Client: The target is bacterial thioredoxin: MSANVTDVTDATFDTQVLKSDVPVLVDFWAEWCGPCKALAPHVHAVADEHAGKLKVVKLDIQTNQRSAMGNRVSSIPTLIVFKGGREVARQTGAAGGLQAIRRLVSSHV

The starting binder is: EEKISLREAVRILRRRAREIKKEEPDEDKFMARANKLGLRLLARLLKDEDDEDASEKGKEFWSVYMHVIIELLEEDEND

This is the structural model for those sequences.
Amino acid sequence: MSANVTDVTDATFDTQVLKSDVPVLVDFWAEWCGPCKALAPHVHAVADEHAGKLKVVKLDIQTNQRSAMGNRVSSIPTLIVFKGGREVARQTGAAGGLQAIRRLVSSHV
Amino acid sequence: EEKISLREAVRILRRRAREIKKEEPDEDKFMARANKLGLRLLARLLKDEDDEDASEKGKEFWSVYMHVIIELLEEDEND
């Protein structure tokens, strides 16, 4: 577990993600999702690689449905990069592992 | 609670979510109650499932849940 990946909720999404001063990678997941759990170590690795330059958070779609619905997350895993209060990149699925996540965030950090 | 099939979970969801929508005109209260319903149904659906089956059933139920809730919210906008 990386200290650089924190939880967000519907109550904190606006302040922690949309109003962040740095780009934010959001990992949309659920406990029952095998591919989500397989992707988690890669998300933690990316968080460690960009500490201070990228905020990385995770959001449980089961208990945070407003954020999931508002961002049109109907399949998981889904990773979304937010910058300046808007979505700038998105990946659905776990394909490509760590390198895919690195590419997803690289032009926005 | 007793384990249910995906078909049964969807049937209960559609019926109960509509009932909740009628009972709760406040959108926030509707969504809170619908969420509790969805979590209870999901727990029953995934009971005693191994990780692979739970992941597949969870994905299917979540997709249906999202569509049902969105559909009910859109009906309110047409009133």

Consultant: All structures and binding outcomes here are computed, and none has been checked by experiment.

Client: What happens with binder glutamate 27 to isoleucine and leucine 39 to phenylalanine?

Consultant: Glu27 grazes target Arg66, and Leu39 rests against target Gln62. Predicted binding is greatly reduced, and no reliable pose emerges. Losing a negative charge near arginine could hurt, as could crowding Gln62 with a ring.

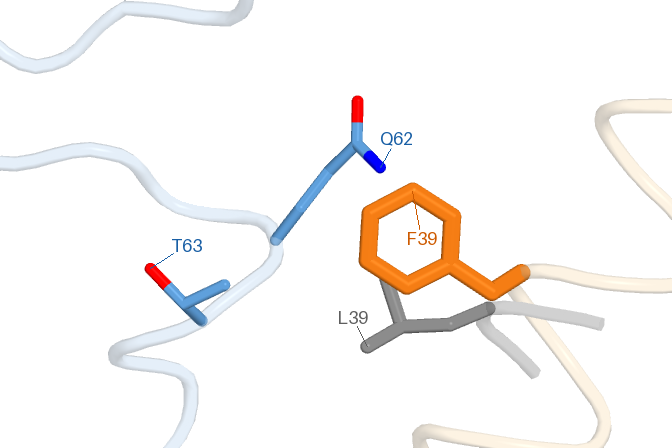
Binder leucine 39 to phenylalanine near target Gln62 and Thr63, with the old side chain gray, the new orange and the target blue. In every panel, a dashed line is a polar contact in that particular model; only those that persist from model to model count as bonds in the text.

Client: And serine 55 to tyrosine with tryptophan 62 to serine?

Consultant: Binder Ser55 hydrogen-bonds to the backbone of target Trp32 and Gly34, while Trp62 lies against target Trp32, Ile61, Gln65, Ala68 and Ser74. The pair is predicted to destabilize the complex. The binder's placement becomes uncertain, perhaps because serine cannot fill the space tryptophan leaves.

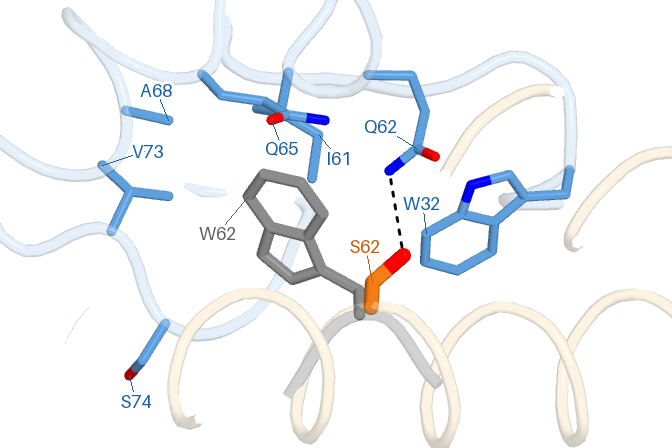
Binder tryptophan 62 to serine among target Trp32, Ile61 and Ser74.

Client: What about serine 55 to tryptophan and isoleucine 69 to tyrosine?

Consultant: Ser55 holds the target's Trp32 loop, and binder Ile69 touches target Met69. Predicted binding is sharply reduced, with no dependable pose. Either ring may be too bulky for its site.

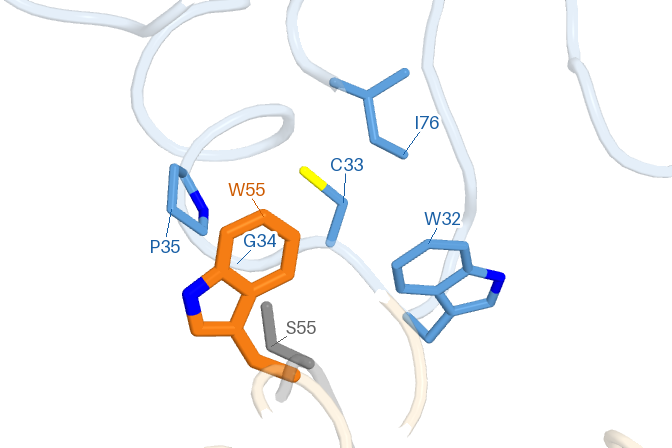
Binder serine 55 to tryptophan beside target Trp32, Gly34 and Pro35.

Client: Leucine 46 to valine, together with methionine 66 to leucine?

Consultant: Binder Leu46 contacts target Trp32, and Met66 contacts target Met69 and Val73. This trial is predicted to destabilize the complex severely, leaving the pose unresolved. Valine may fall short of Trp32, or leucine may fit poorly where flexible methionine adapts.

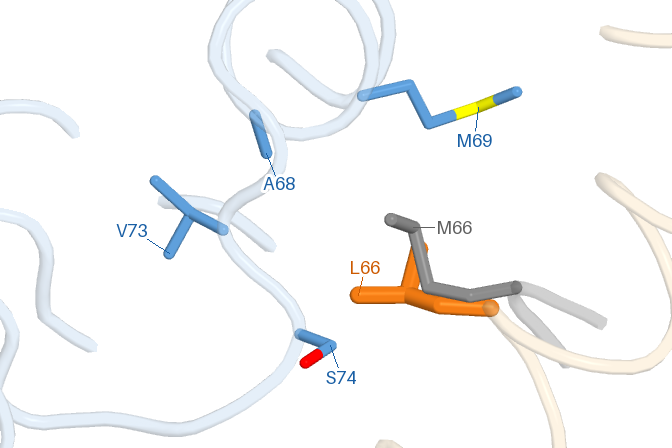
Binder methionine 66 to leucine near target Met69 and Val73.

Client: How do asparagine 35 to glutamate and tryptophan 62 to tyrosine fare?

Consultant: Binder Asn35 meets target Gln65, and Trp62 covers the patch between target Trp32 and Ser74. Predicted binding is improved, making this the current lead. Glu35 reaches target Thr63 as well as Gln65. Tyr62 keeps Trp32, Ile61 and Ser74 and hydrogen-bonds to target Val73's backbone. A ring with a polar tip plausibly suits this partly greasy, partly polar patch, though either substitution could be responsible.

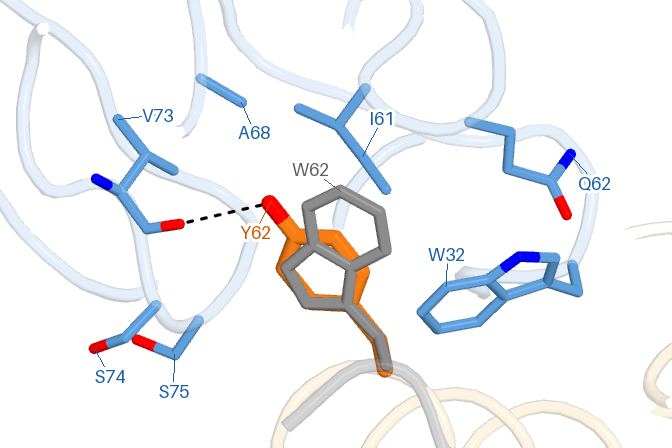
Binder tryptophan 62 to tyrosine among target Trp32, Ile61, Val73 and Ser74.

Client: From there, glycine 38 to tyrosine and lysine 59 to glycine?

Consultant: Binder Gly38 has no consistent target contact, while Lys59 leans on target Trp32. Together the substitutions are predicted to stabilize the complex, and both join the current lead. Each new residue only brushes Trp32, and binder Leu39 and Leu42 lose their packing on target Gln62 and Trp32, respectively. The contacts do not explain the gain.

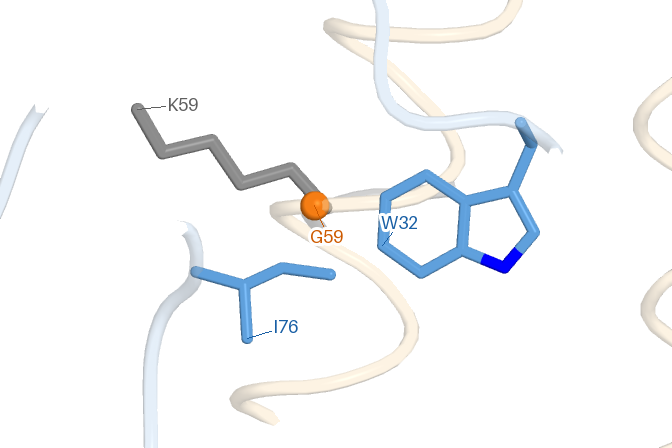
Binder lysine 59 to glycine near target Trp32 and Ile76.

Client: What of tyrosine 65 to phenylalanine with methionine 66 to valine?

Consultant: Binder Tyr65 touches and hydrogen-bonds to target Gln65, and Met66 now lies against target Ala68 and Met69. Predicted binding is improved, so the current lead takes both. Phe65 gives up the hydrogen bond but contacts Gln65 and Met69, while Val66 meets Met69 and Ser74. Binder Leu39 also regains target Gln62. Snugger nonpolar packing around Met69 may explain the result.

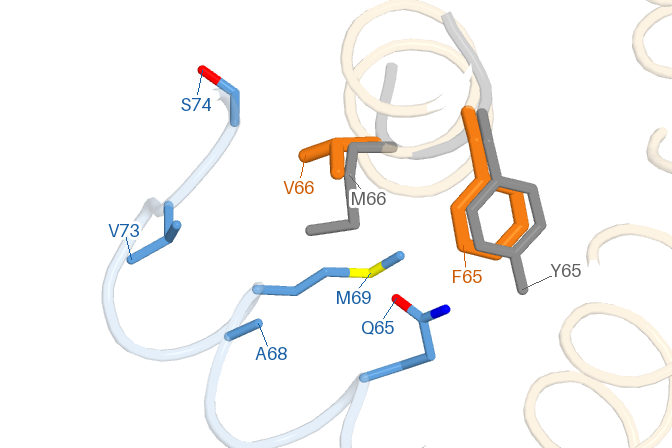
Binder tyrosine 65 to phenylalanine and methionine 66 to valine near target Gln65, Met69 and Ser74.

Client: And valine 66 to leucine with glutamate 74 to aspartate?

Consultant: Binder Val66 touches target Met69 and Ser74, whereas Glu74 has no lasting contact. Predicted binding is greatly reduced from the current lead. Leu66 keeps the same partners and Asp74 stays uninvolved, but binder Phe65 loses Met69. Leucine's shape may displace that neighbor, although an indirect effect of aspartate remains possible.

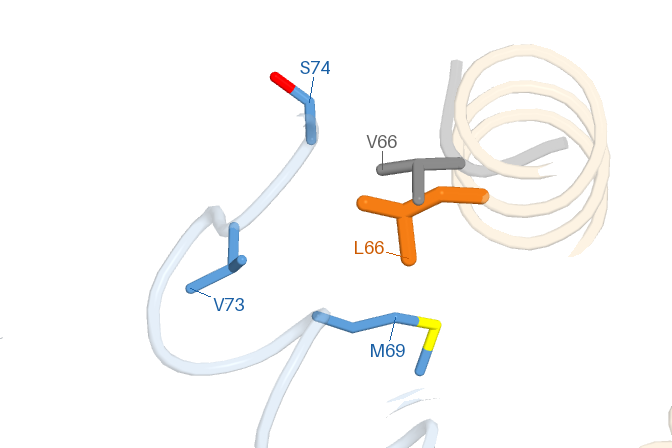
Binder valine 66 to leucine beside target Met69, Val73 and Ser74.

Client: Serine 55 to asparagine and tyrosine 62 to alanine?

Consultant: Binder Ser55 bonds to target Gly34's backbone. Tyr62 bonds to target Val73's backbone and rests on Trp32, Ile61 and Ser74. The pair is predicted to destabilize the complex strongly, and no trustworthy pose results. Alanine probably leaves a hollow, and asparagine may not reproduce serine's short hydrogen bond.

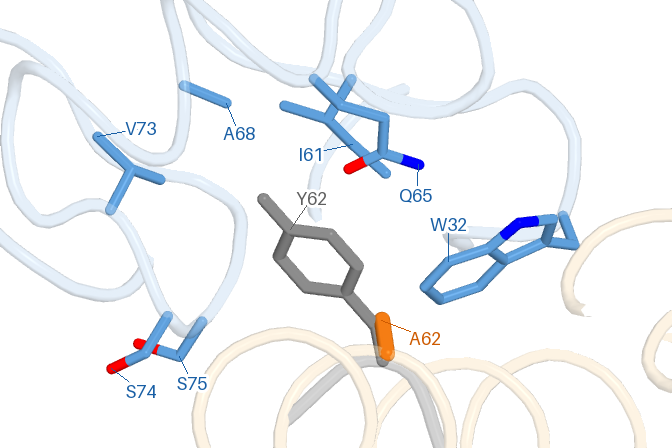
Binder tyrosine 62 to alanine, laid onto the earlier design's pose, near target Trp32, Ile61 and Val73.

Client: What if tyrosine 62 to alanine comes with valine 66 to leucine?

Consultant: These binder residues share target Ser74 and together span Trp32 to Met69. Predicted binding is heavily reduced, with the placement uncertain. That fits a need for a ring at 62, but Leu66 has also accompanied earlier losses.

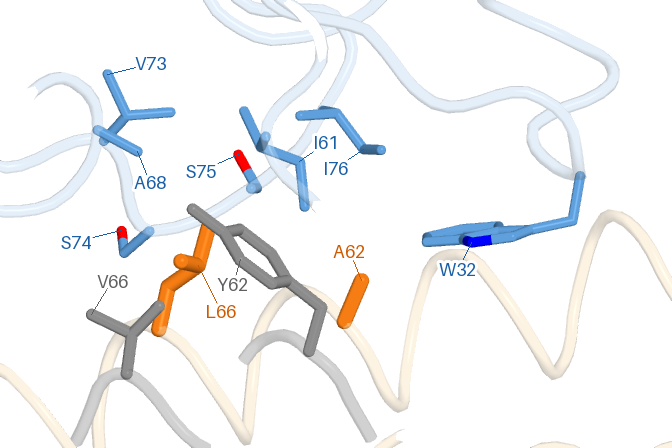
Binder tyrosine 62 to alanine and valine 66 to leucine near target Trp32, Val73 and Ser74.

Client: How about glutamate 35 to arginine and isoleucine 69 to leucine?

Consultant: Binder Glu35 contacts target Thr63 and Gln65, and Ile69 contacts target Met69. The complex is predicted to be much less stable. Arg35 keeps both partners and Leu69 adds Gln65, but binder Phe65 and Val66 both lose Met69. That disturbed packing, or a positive charge near target Arg66, may be the cost.

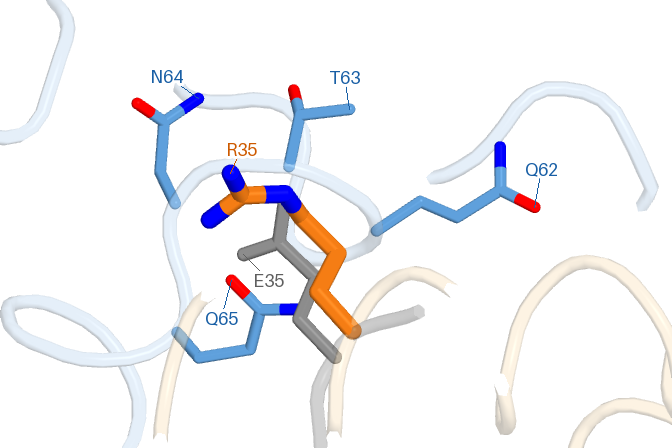
Binder glutamate 35 to arginine beside target Thr63 and Gln65.

Client: And glutamate 35 to tyrosine with glycine 58 to serine?

Consultant: Glu35 sits against target Thr63 and Gln65, while binder Gly58 skims target Trp32. Predicted binding is greatly reduced, and no clear pose forms. Tyrosine may fit that polar edge poorly, or serine may crowd Trp32.

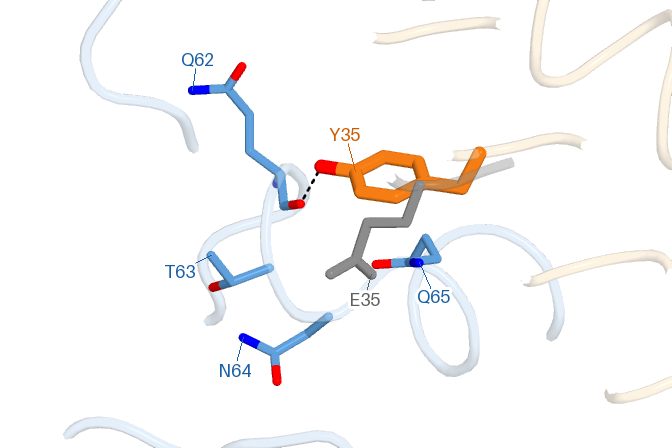
Binder glutamate 35 to tyrosine near target Thr63 and Gln65.

Client: Leucine 42 to isoleucine, along with alanine 54 to leucine?

Consultant: Both binder residues graze target Trp32, and Leu42 also grazes Gln62. Predicted binding is essentially unchanged, so the current lead stays. The new side chains remain peripheral, which probably explains the tolerance. Binder Tyr38 gains hydrogen bonds to Trp32 and Gln62, while Leu39 loses Gln62.

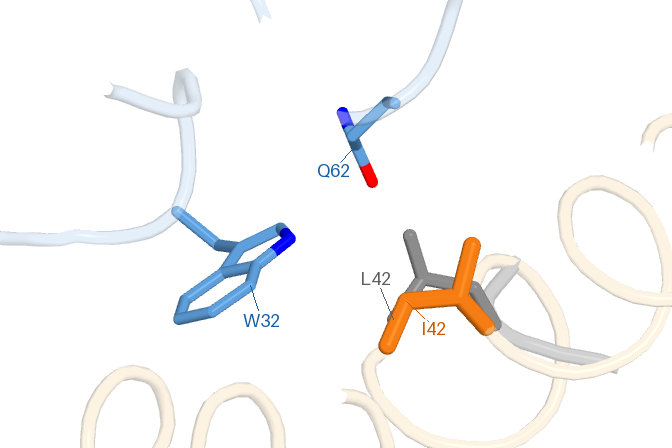
Binder leucine 42 to isoleucine near target Trp32 and Gln62.

Client: What about glycine 58 to asparagine and tyrosine 62 to tryptophan?

Consultant: Gly58 lightly touches target Trp32, and Tyr62 packs against it, Ile61 and Ser74. These substitutions are predicted to destabilize the complex greatly. Binder Asn58 presses on and hydrogen-bonds to Trp32. Binder Trp62 keeps the bond to target Val73 but trades Trp32 for Gln65 and Ala68, and Glu35 replaces Glu27 in a salt bridge with target Arg66. The added bulk may shift the binder, despite the new bonds.

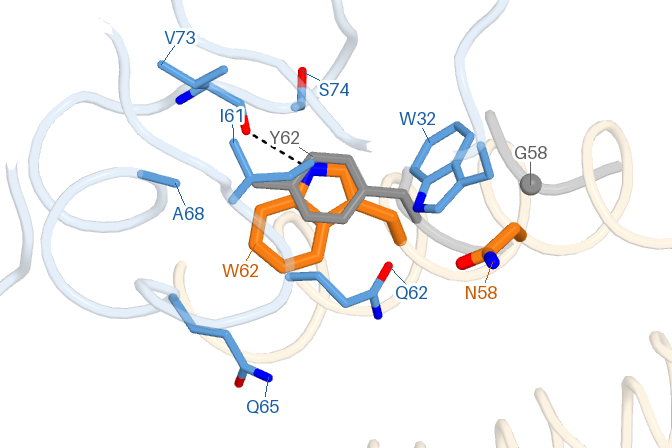
Binder glycine 58 to asparagine and tyrosine 62 to tryptophan near target Trp32, Ile61 and Val73.

Client: Glycine 58 to isoleucine with isoleucine 69 to tyrosine?

Consultant: Binder Gly58 lies just beside target Trp32, and Ile69 rests on target Met69. Predicted binding is steeply reduced, without a credible pose. Both substitutions add bulk, so crowding at either site is plausible.

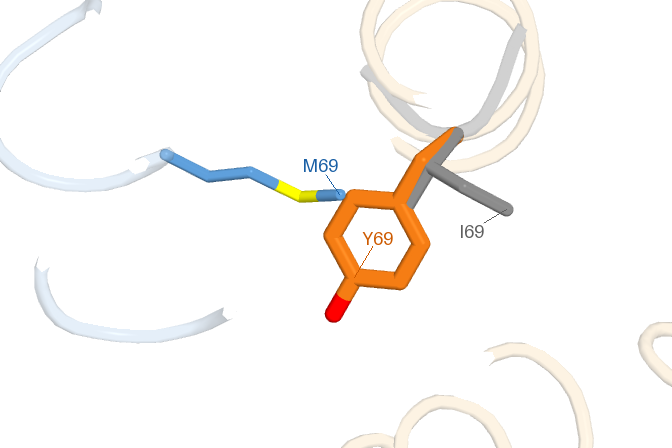
Binder isoleucine 69 to tyrosine, laid onto the earlier design's pose, beside target Met69.

Client: And glutamate 35 to asparagine with glycine 58 to alanine?

Consultant: Glu35 spans target Thr63 and Gln65, and Gly58 makes only faint contact with target Trp32. The prediction is a large destabilization. Binder Asn35 reaches only Gln65. Ala58 packs against Trp32, but binder Leu46 loses Trp32 and Phe65 loses Gln65. Even a methyl group at 58 may be too much, though shortening residue 35 could also contribute.

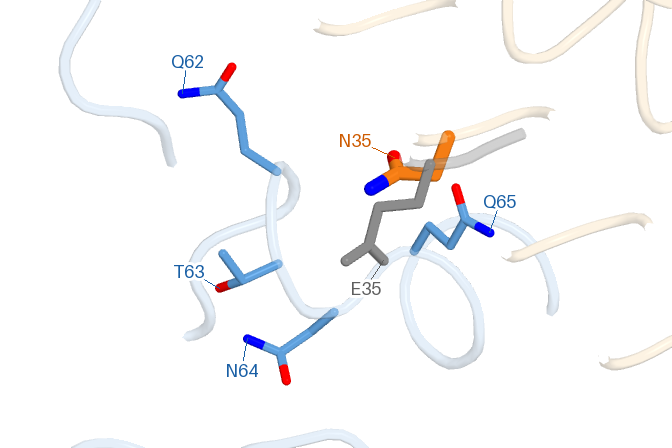
Binder glutamate 35 to asparagine near target Thr63 and Gln65.

Client: Which design is best overall?

Consultant: The current lead, carrying Glu35, Tyr38, Gly59, Tyr62, Phe65 and Val66, has a confidently modelled interface and greatly improved predicted binding over the start. Its sequence is: EEKISLREAVRILRRRAREIKKEEPDEDKFMARAEKLYLRLLARLLKDEDDEDASEKGGEFYSVFVHVIIELLEEDEND

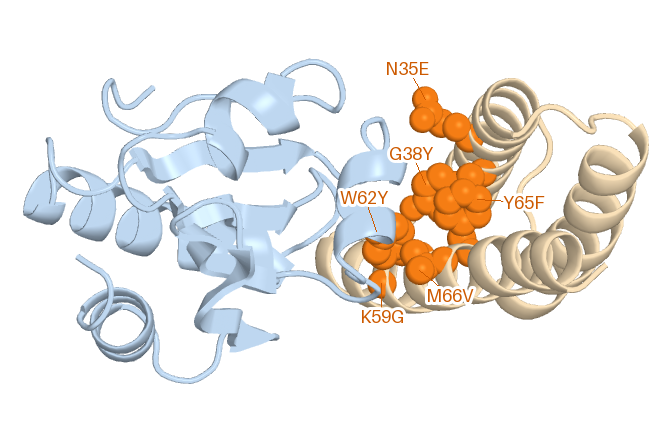
The whole final complex, with the target pale blue, the binder pale orange and side chains that differ from the start as orange spheres.

Client: What does this target want from a binder?

Consultant: On the binder's third helix, the predictions favor tyrosine at 62, packing against target Trp32, Ile61 and Ser74 and bonding to Val73's backbone. They favor nonpolar Phe65, Val66 and Ile69 around target Met69, and small Ser55 and Gly58 beside the target's Trp32 loop.

On the second helix, they favor Glu27 and Asp28 pairing with target Arg66, with Met31 packed against it. Glu35 reaches target Thr63 and Gln65, while Leu39 and Leu46 meet target Gln62 and Trp32, respectively.

They disfavor small residues at 62, larger ones at 55 or 58, leucine at 66, and replacing Glu35 or Ile69. Because every trial pairs two substitutions, these individual preferences remain inferences.